# Nanobody variants against a bacterial cysteine hydrolase

Target, a bacterial cysteine hydrolase: MNITDVAVLVIDMQQDFLSPASPLFVAGGPAMVPNLQRALKAARSANASIIHATRRHRATGIDVDQSRRALFAETGGFLVAGTPGAEELPQLAPTSGDFTVVKTRWSAFFATDLDALLRRLGTHRLILTGVQTPNCIRATANDALSLDYATTVLSDATASQTDEIQLSNLRDLAAMGVEIMTVSQFELSLGL

Starting nanobody, numbered sequentially along the chain: DVQLVESGGGLVQPGGSLRLSCAASGRISSAYTLGWFRQAPGKEREFVVAISASGFTIDAVSLEGRFTISRDNAKNTVYLQINSLRPEDTAVYYCASLPLISDDVKDQEKYVDYWGQGTLVTVSS

Folding the sequences together gives this model.
Amino acid sequence: MNITDVAVLVIDMQQDFLSPASPLFVAGGPAMVPNLQRALKAARSANASIIHATRRHRATGIDVDQSRRALFAETGGFLVAGTPGAEELPQLAPTSGDFTVVKTRWSAFFATDLDALLRRLGTHRLILTGVQTPNCIRATANDALSLDYATTVLSDATASQTDEIQLSNLRDLAAMGVEIMTVSQFELSLGL
Amino acid sequence: DVQLVESGGGLVQPGGSLRLSCAASGRISSAYTLGWFRQAPGKEREFVVAISASGFTIDAVSLEGRFTISRDNAKNTVYLQINSLRPEDTAVYYCASLPLISDDVKDQEKYVDYWGQGTLVTVSS
Repeated sequence: MNITDVAVLVIDMQQDFLSPASPLFVAGGPAMVPNLQRALKAARSANASIIHATRRHRATGIDVDQSRRALFAETGGFLVAGTPGAEELPQLAPTSGDFTVVKTRWSAFFATDLDALLRRLGTHRLILTGVQTPNCIRATANDALSLDYATTVLSDATASQTDEIQLSNLRDLAAMGVEIMTVSQFELSLGL
Repeated sequence: DVQLVESGGGLVQPGGSLRLSCAASGRISSAYTLGWFRQAPGKEREFVVAISASGFTIDAVSLEGRFTISRDNAKNTVYLQINSLRPEDTAVYYCASLPLISDDVKDQEKYVDYWGQGTLVTVSS
């Protein structure tokens, strides 16, 4: 694998997705965090680019998905910019040299500068990590494939609400042309 | 509805070599892993070796490096070179297609979406 054209995308590893008290809690998320830390360590060792995609809403909720507007109003908000709920987990927070992209929808590509950034980085292969597999991971992978990126999802550095949901979505992604790897296989592909 | 077609099985003497082929239907995604399982008489089917679309390989520890898998993505075909054949290698060899490779070789069969018909390899004594 040519490491100079690989980028790792860390999607939605934010407090509101990973706290059990949150209405957006992803049950598989906390257990996956150590694997994602391993993947980032490997990516940095190989000088692959790391991009953090986070969902951040205005406090009014004007930019919340239509399907989530009632939940946003009922709960008093989630993923609001400038609040603790919108912050990434400290153990995954951006370091010097990492990039950040802010989105308000499922796909990290939708209405963002992610594609332009990846083109400037010379990226041809995108490695997807984070939460949640059936939602933001799946939507981002679909856009990446449509934009002709070689696309890989790390099966144990992504998470869903259940193992059944995780496997079903990984199968659909593979059927669409996404390569599925574990973090161990990703480490090996980098020569580590 | 045959999605995977094996060929190359046959009778071989101990110490000999054999090359198996498996042609995957274009309906099977090129991102799928292709691999081989085998079932000896009276035994459970066991994982042998697999190769991902990007060329990552994993094999069963007991094979001692005698099995080499390769993949021609343009032909959507996987090959299995078996060297230094032993009587215990006698089995029906099945081509398989999976959306992913598990790190635990004991789990590989549960991920198989498509199976071939099998090709018999007999190692004479």

All structures and binding effects described here, however plausible, are computed and not measured.

## 1. D103Q

What does D103Q in the binder's CDR3 do?

Predicted affinity is much lower, so the starting design remains the baseline. D103 hydrogen-bonds to target T182 and Q185, whereas the glutamine variant cannot be placed reliably. Those bonds may outweigh the aspartate's proximity to the like-charged target D156.

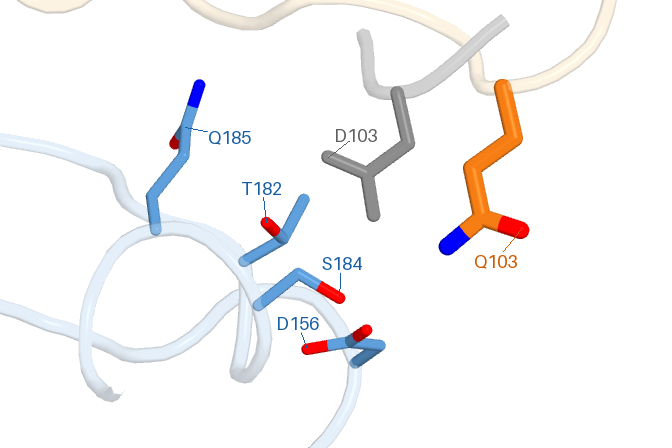
D103Q, with the old side chain gray, the new one orange, and target D156, T182, S184 and Q185 blue. Only one of the repeated predictions is pictured each time, with dashes for its possible hydrogen bonds; the description keeps to bonds found in a majority of the models.

## 2. S54G/L100G

How does the binder fare with two glycines, S54G/L100G?

The calculation strongly disfavors the pair and finds no dependable binding mode. In CDR2, S54 hydrogen-bonds to target E179 through both backbone and side chain, while L100 in CDR3 rests against target L170 and I180. Losing either side chain, or loosening the loops, could be responsible.

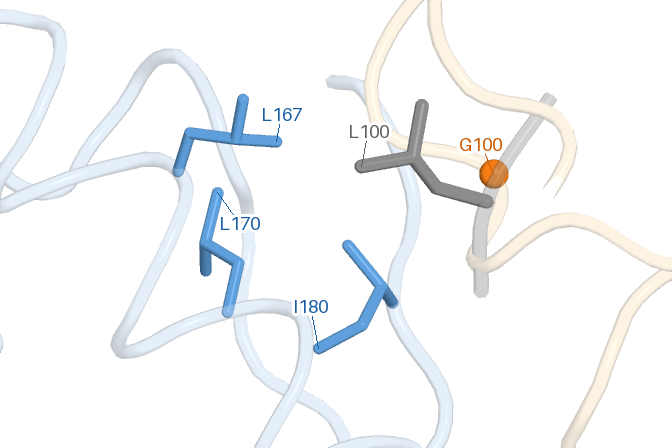
L100G beside target L167, L170 and I180.

## 3. A53P

What follows from A53P in CDR2?

Predicted affinity is higher, and this variant becomes the baseline. Alanine only grazes target E179, but proline sits against it, although binder S52 loses its hydrogen bond to that residue. A closer fit and a stiffer loop may explain the gain.

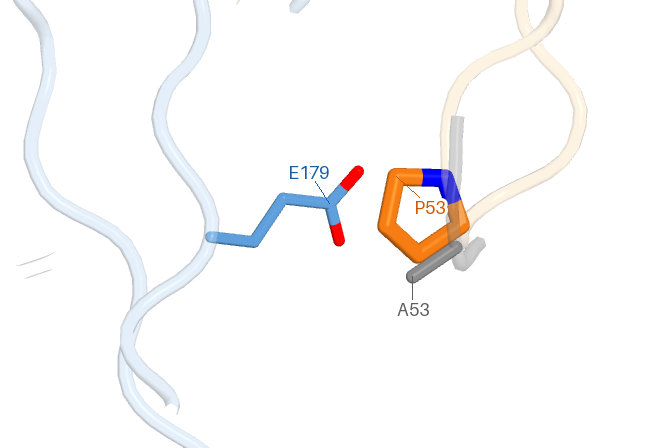
A53P next to target E179.

## 4. S29L

How does S29L in CDR1 compare with the baseline?

It is disfavored by the calculation and dropped. Leucine still touches target A175 but cannot reproduce serine's hydrogen bond to the backbone of target A174, a likely cost. At target E179, binder S52 regains its bond while S54 loses its backbone bond.

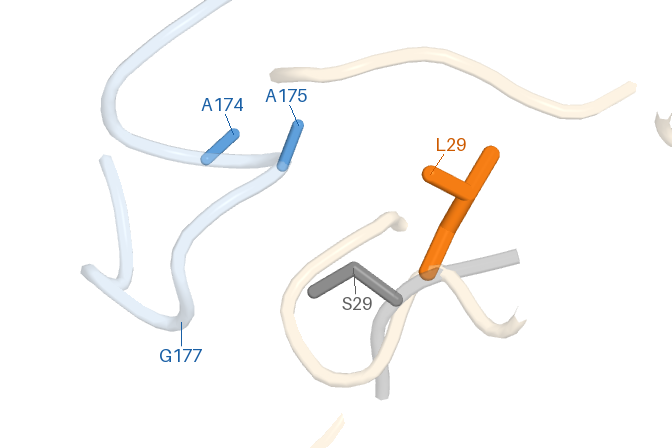
S29L with target A174, A175 and G177.

## 5. Y32N/S54R

What happens with Y32N/S54R, spanning CDR1 and CDR2?

Predicted affinity falls sharply, and the modelled complex becomes uncertain. The pair removes an aromatic ring from target A174 and A175 and replaces the small serine bonded to target E179. Arginine's complementary charge evidently cannot rescue the variant, though the two effects are not separable.

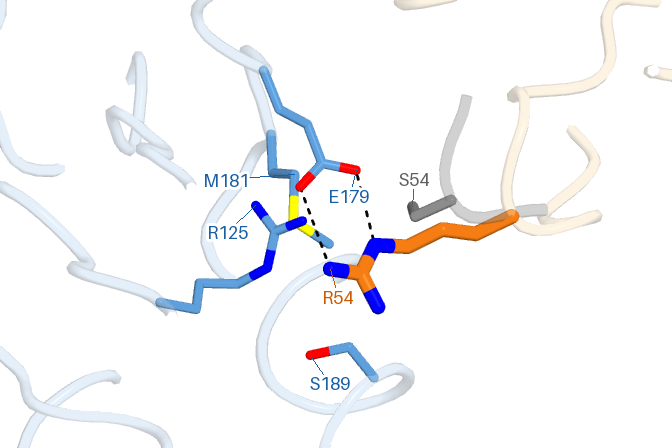
S54R amid target R125, E179, M181 and S189.

## 6. I101Y

What is the effect of I101Y in CDR3?

This replacement is strongly disfavored by the calculation. I101 bonds to target Q185 through its backbone, while tyrosine leans on Q185 and bonds through its side chain instead. Binder F56 and D103 lose their respective contact and hydrogen bond with Q185, suggesting that the ring disrupts a shared anchor.

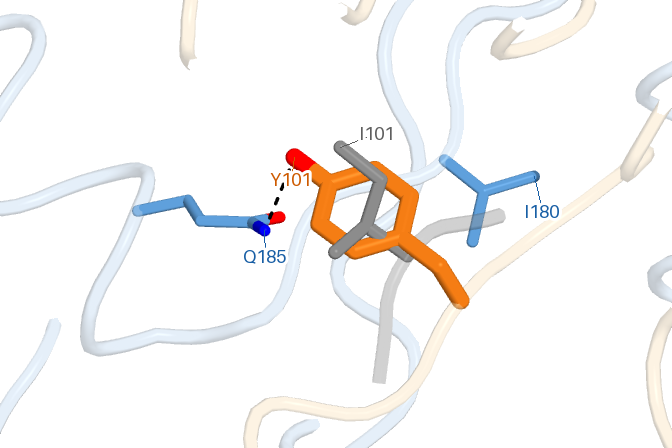
I101Y near target I180 and Q185.

## 7. I101L

And how does I101L fare at the same position?

The calculation favors it, and L101 joins P53 in the baseline. Leucine keeps the backbone hydrogen bond to target Q185, just as isoleucine does, so the contacts do not explain the improvement.

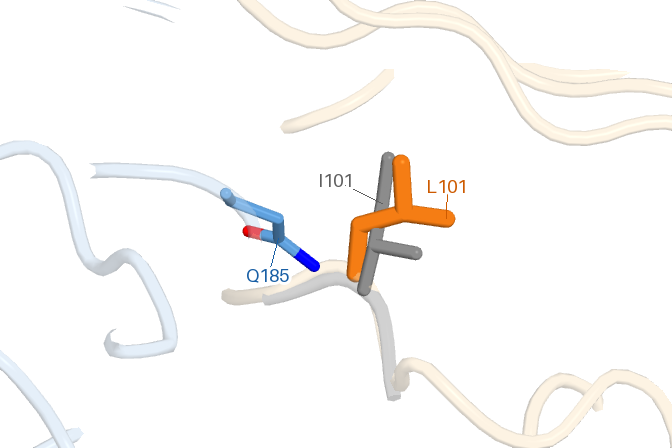
I101L alongside target Q185.

## 8. L100W/D103R

What comes of combining L100W/D103R in CDR3?

Predicted affinity is far lower, and neither is kept. Tryptophan adds target L167 and R171 to leucine's contacts, but arginine merely brushes target S184 and gives up the bonds to T182 and Q185. Given D103Q, losing the aspartate is a plausible cause, though tryptophan may contribute.

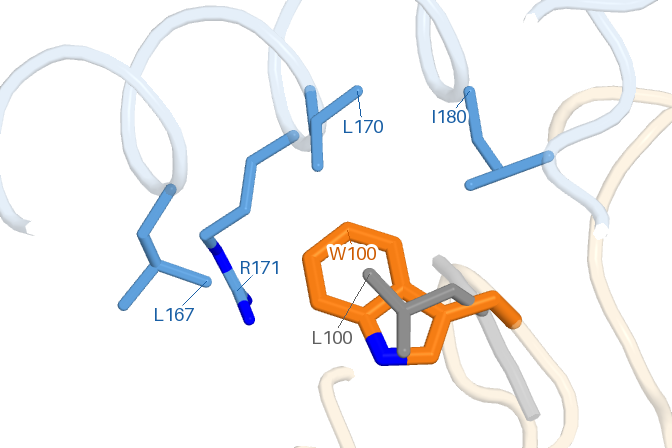
L100W among target L167, L170, R171 and I180.

## 9. I28L

How does the calculation treat I28L in CDR1?

Predicted affinity is essentially unchanged, and the baseline keeps I28. Neither side chain makes lasting contact with the target, which fits a neutral exchange of similar residues.

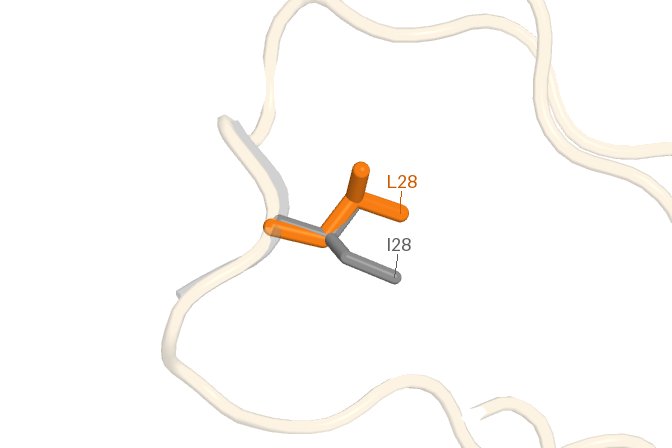
I28L, with no target residue near enough to show.

## 10. A31Q/Y111S

Where does A31Q/Y111S leave the design?

The pair is heavily disfavored by the calculation. In CDR1, A31 fits against target G177 and V178, but glutamine keeps only G177. In CDR3, serine loses the tyrosine's contact with target L167. Both losses of nonpolar contact may matter, despite binder F56 now reaching target S189.

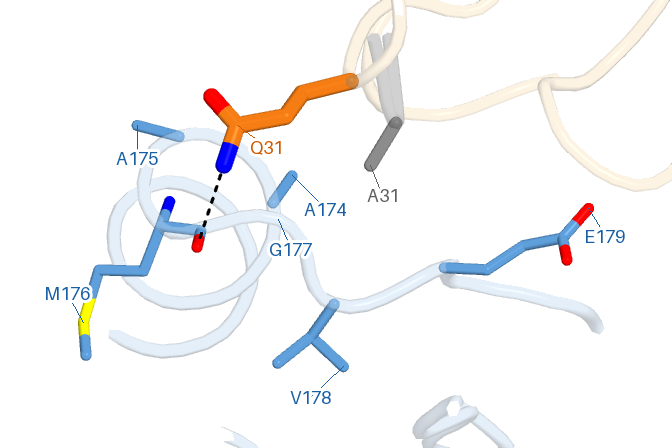
A31Q beside target residues A174 through E179.

## 11. D103S

What does a small polar residue do in D103S?

Predicted affinity is much lower, with no trustworthy placement of the binder. Since neither serine nor glutamine substitutes for D103, its bonds to target T182 and Q185 probably depend on aspartate's particular reach and carboxylate group.

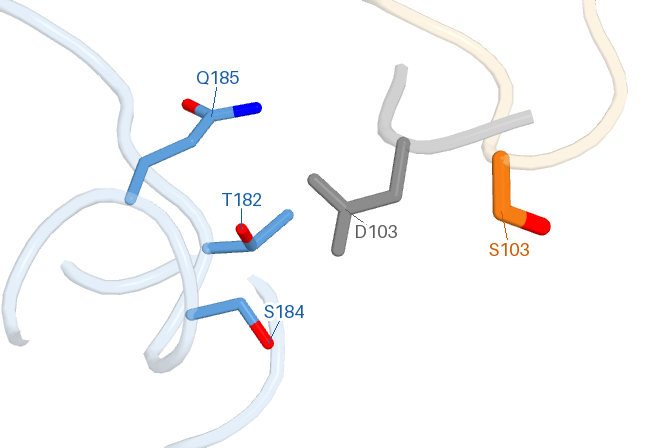
D103S laid onto the baseline's pose, near target T182, S184 and Q185.

## 12. S29G/P99L

How does S29G/P99L, in CDR1 and CDR3, turn out?

The calculation strongly disfavors it. P99 touches target R171, and leucine extends this to L167 and L170, but glycine loses serine's hold on target A174 and A175. Binder L100 also leaves target L170, and binder D103 trades its bond with target Q185 for one with S184. Neither replacement can be blamed alone.

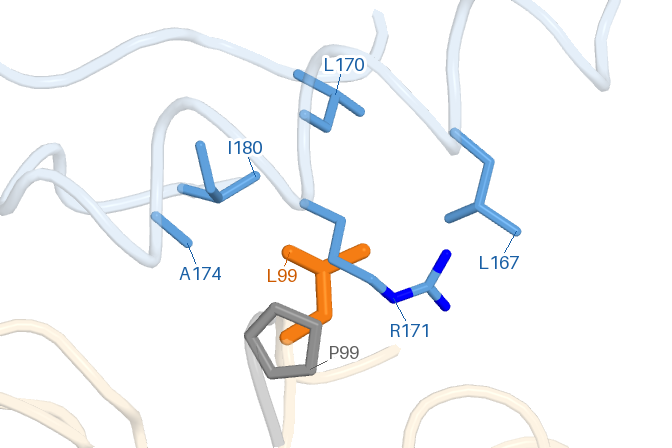
P99L with target L167, L170, R171, A174 and I180.

## 13. S29N

What results from S29N?

Predicted affinity stays about level, so S29 remains. Asparagine hydrogen-bonds to the backbone of target A174 and A175, apparently filling serine's role in a way leucine cannot. Elsewhere, binder K110 gains a backbone bond to target R171, and binder L100 loses contact with target L170.

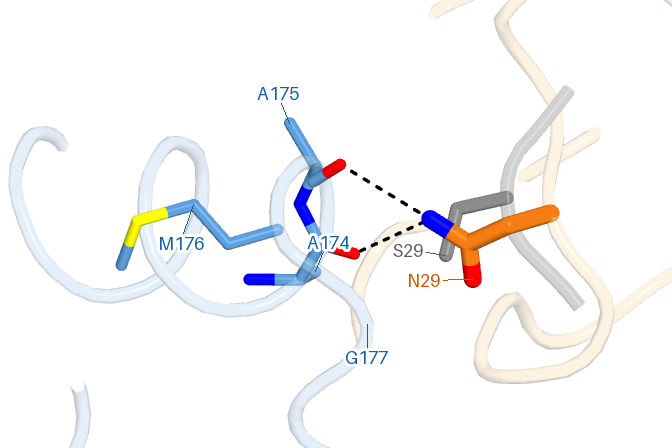
S29N near target A174, A175, M176 and G177.

## 14. P99F/S102G

How does CDR3 respond to P99F/S102G?

The pair is favored by the calculation, and both are carried forward. Phenylalanine spans target L167, L170 and R171, where proline meets only R171. Binder position 102 scarcely touches target Q185 before or after. Binder F56 gains target M181 and S189, while binder L100 loses target L170. Broader coverage of the helix is a plausible explanation, but the glycine may also contribute.

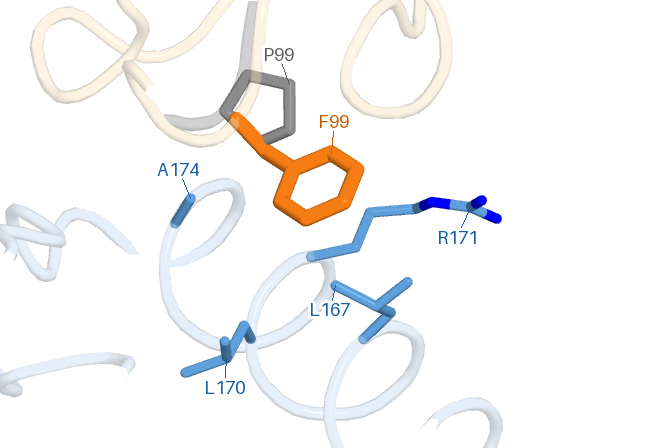
P99F facing target L167, L170, R171 and A174.

## 15. F99W

What does a larger ring, F99W, bring?

Predicted affinity is lower, and F99 stays. Both rings contact target L167, L170 and R171, so the contacts offer no clear reason. Tryptophan may simply fit this surface less comfortably.

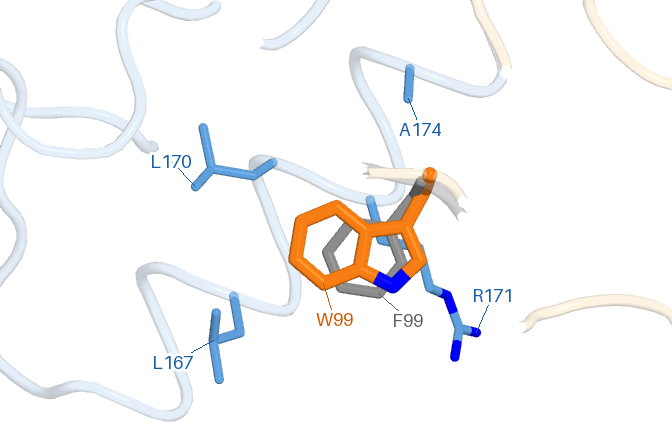
F99W facing target L167, L170, R171 and A174.

## 16. T33S/L100M

What is the outcome of T33S/L100M?

Predicted affinity rises, making this the baseline. Binder position 33 has no persistent target contact with either residue. Methionine keeps leucine's contact with target I180 and adds S155, while binder F56 loses target M181 and S189. Methionine's flexible reach may help, although its effect is not isolated from T33S.

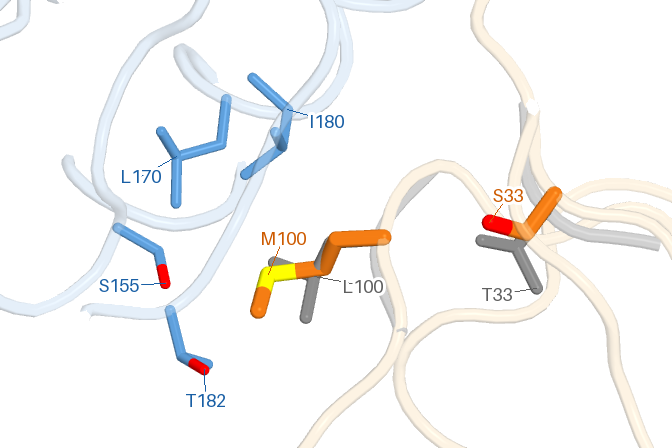
L100M and T33S, with target S155, L170, I180 and T182.

## 17. A31F/Y111S

How does A31F/Y111S compare with the baseline?

The calculation disfavors it, and the baseline stands. Phenylalanine retains target G177 but loses V178, serine again gives up target L167, and binder S29 no longer rests against target A175. Y111S is never tested alone, so its share of the cost is unknown.

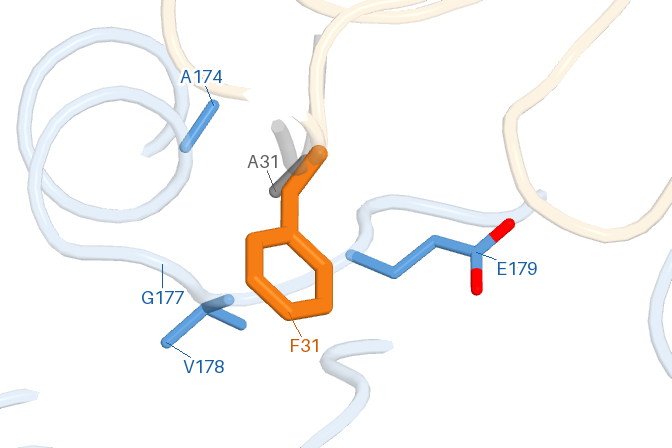
A31F near target A174, G177, V178 and E179.

## What this target wants from a binder

The best design carries T33S/A53P/P99F/L100M/I101L/S102G, with a confidently modelled interface and much higher predicted affinity than the start.

Final sequence: DVQLVESGGGLVQPGGSLRLSCAASGRISSAYSLGWFRQAPGKEREFVVAISPSGFTIDAVSLEGRFTISRDNAKNTVYLQINSLRPEDTAVYYCASLFMLGDDVKDQEKYVDYWGQGTLVTVSS

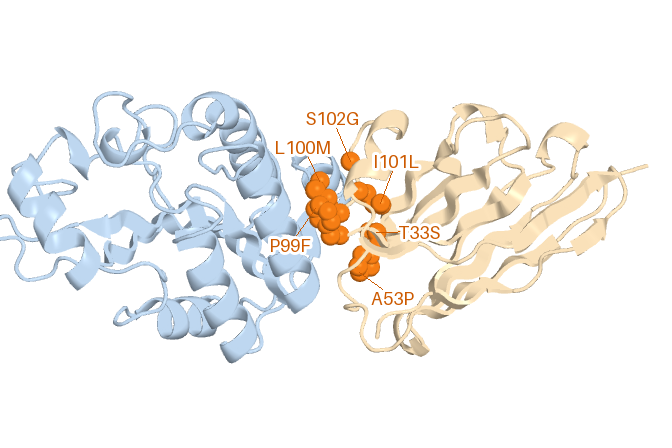
The final complex, with the target pale blue, the binder pale orange and side chains that differ from the start as orange spheres.

The predictions favor hydrophobic coverage from CDR3. Binder F99 lies across target L167, L170 and R171, and M100 reaches target S155 and I180, though each arrives with a second replacement. Binder Y111 also covers target L167, and D113 forms a salt bridge with target R171.

They also favor keeping compact polar anchors: serine or asparagine at binder position 29 for the backbone of target A174, S54 for target E179, and especially D103 for target T182 and Q185. Proline is preferred at binder position 53 and leucine at 101. Binder A31 and Y32 cover target A174, A175, G177 and V178 between them, while F56 meets target Q185 and L188.

The calculations argue against replacing D103, or placing leucine at 29, tryptophan at 99 or tyrosine at 101. Enlarging A31, shrinking Y32 or Y111, replacing S54, and putting glycine at 29 or glycine or tryptophan at 100 also look risky, although that evidence comes only from paired replacements.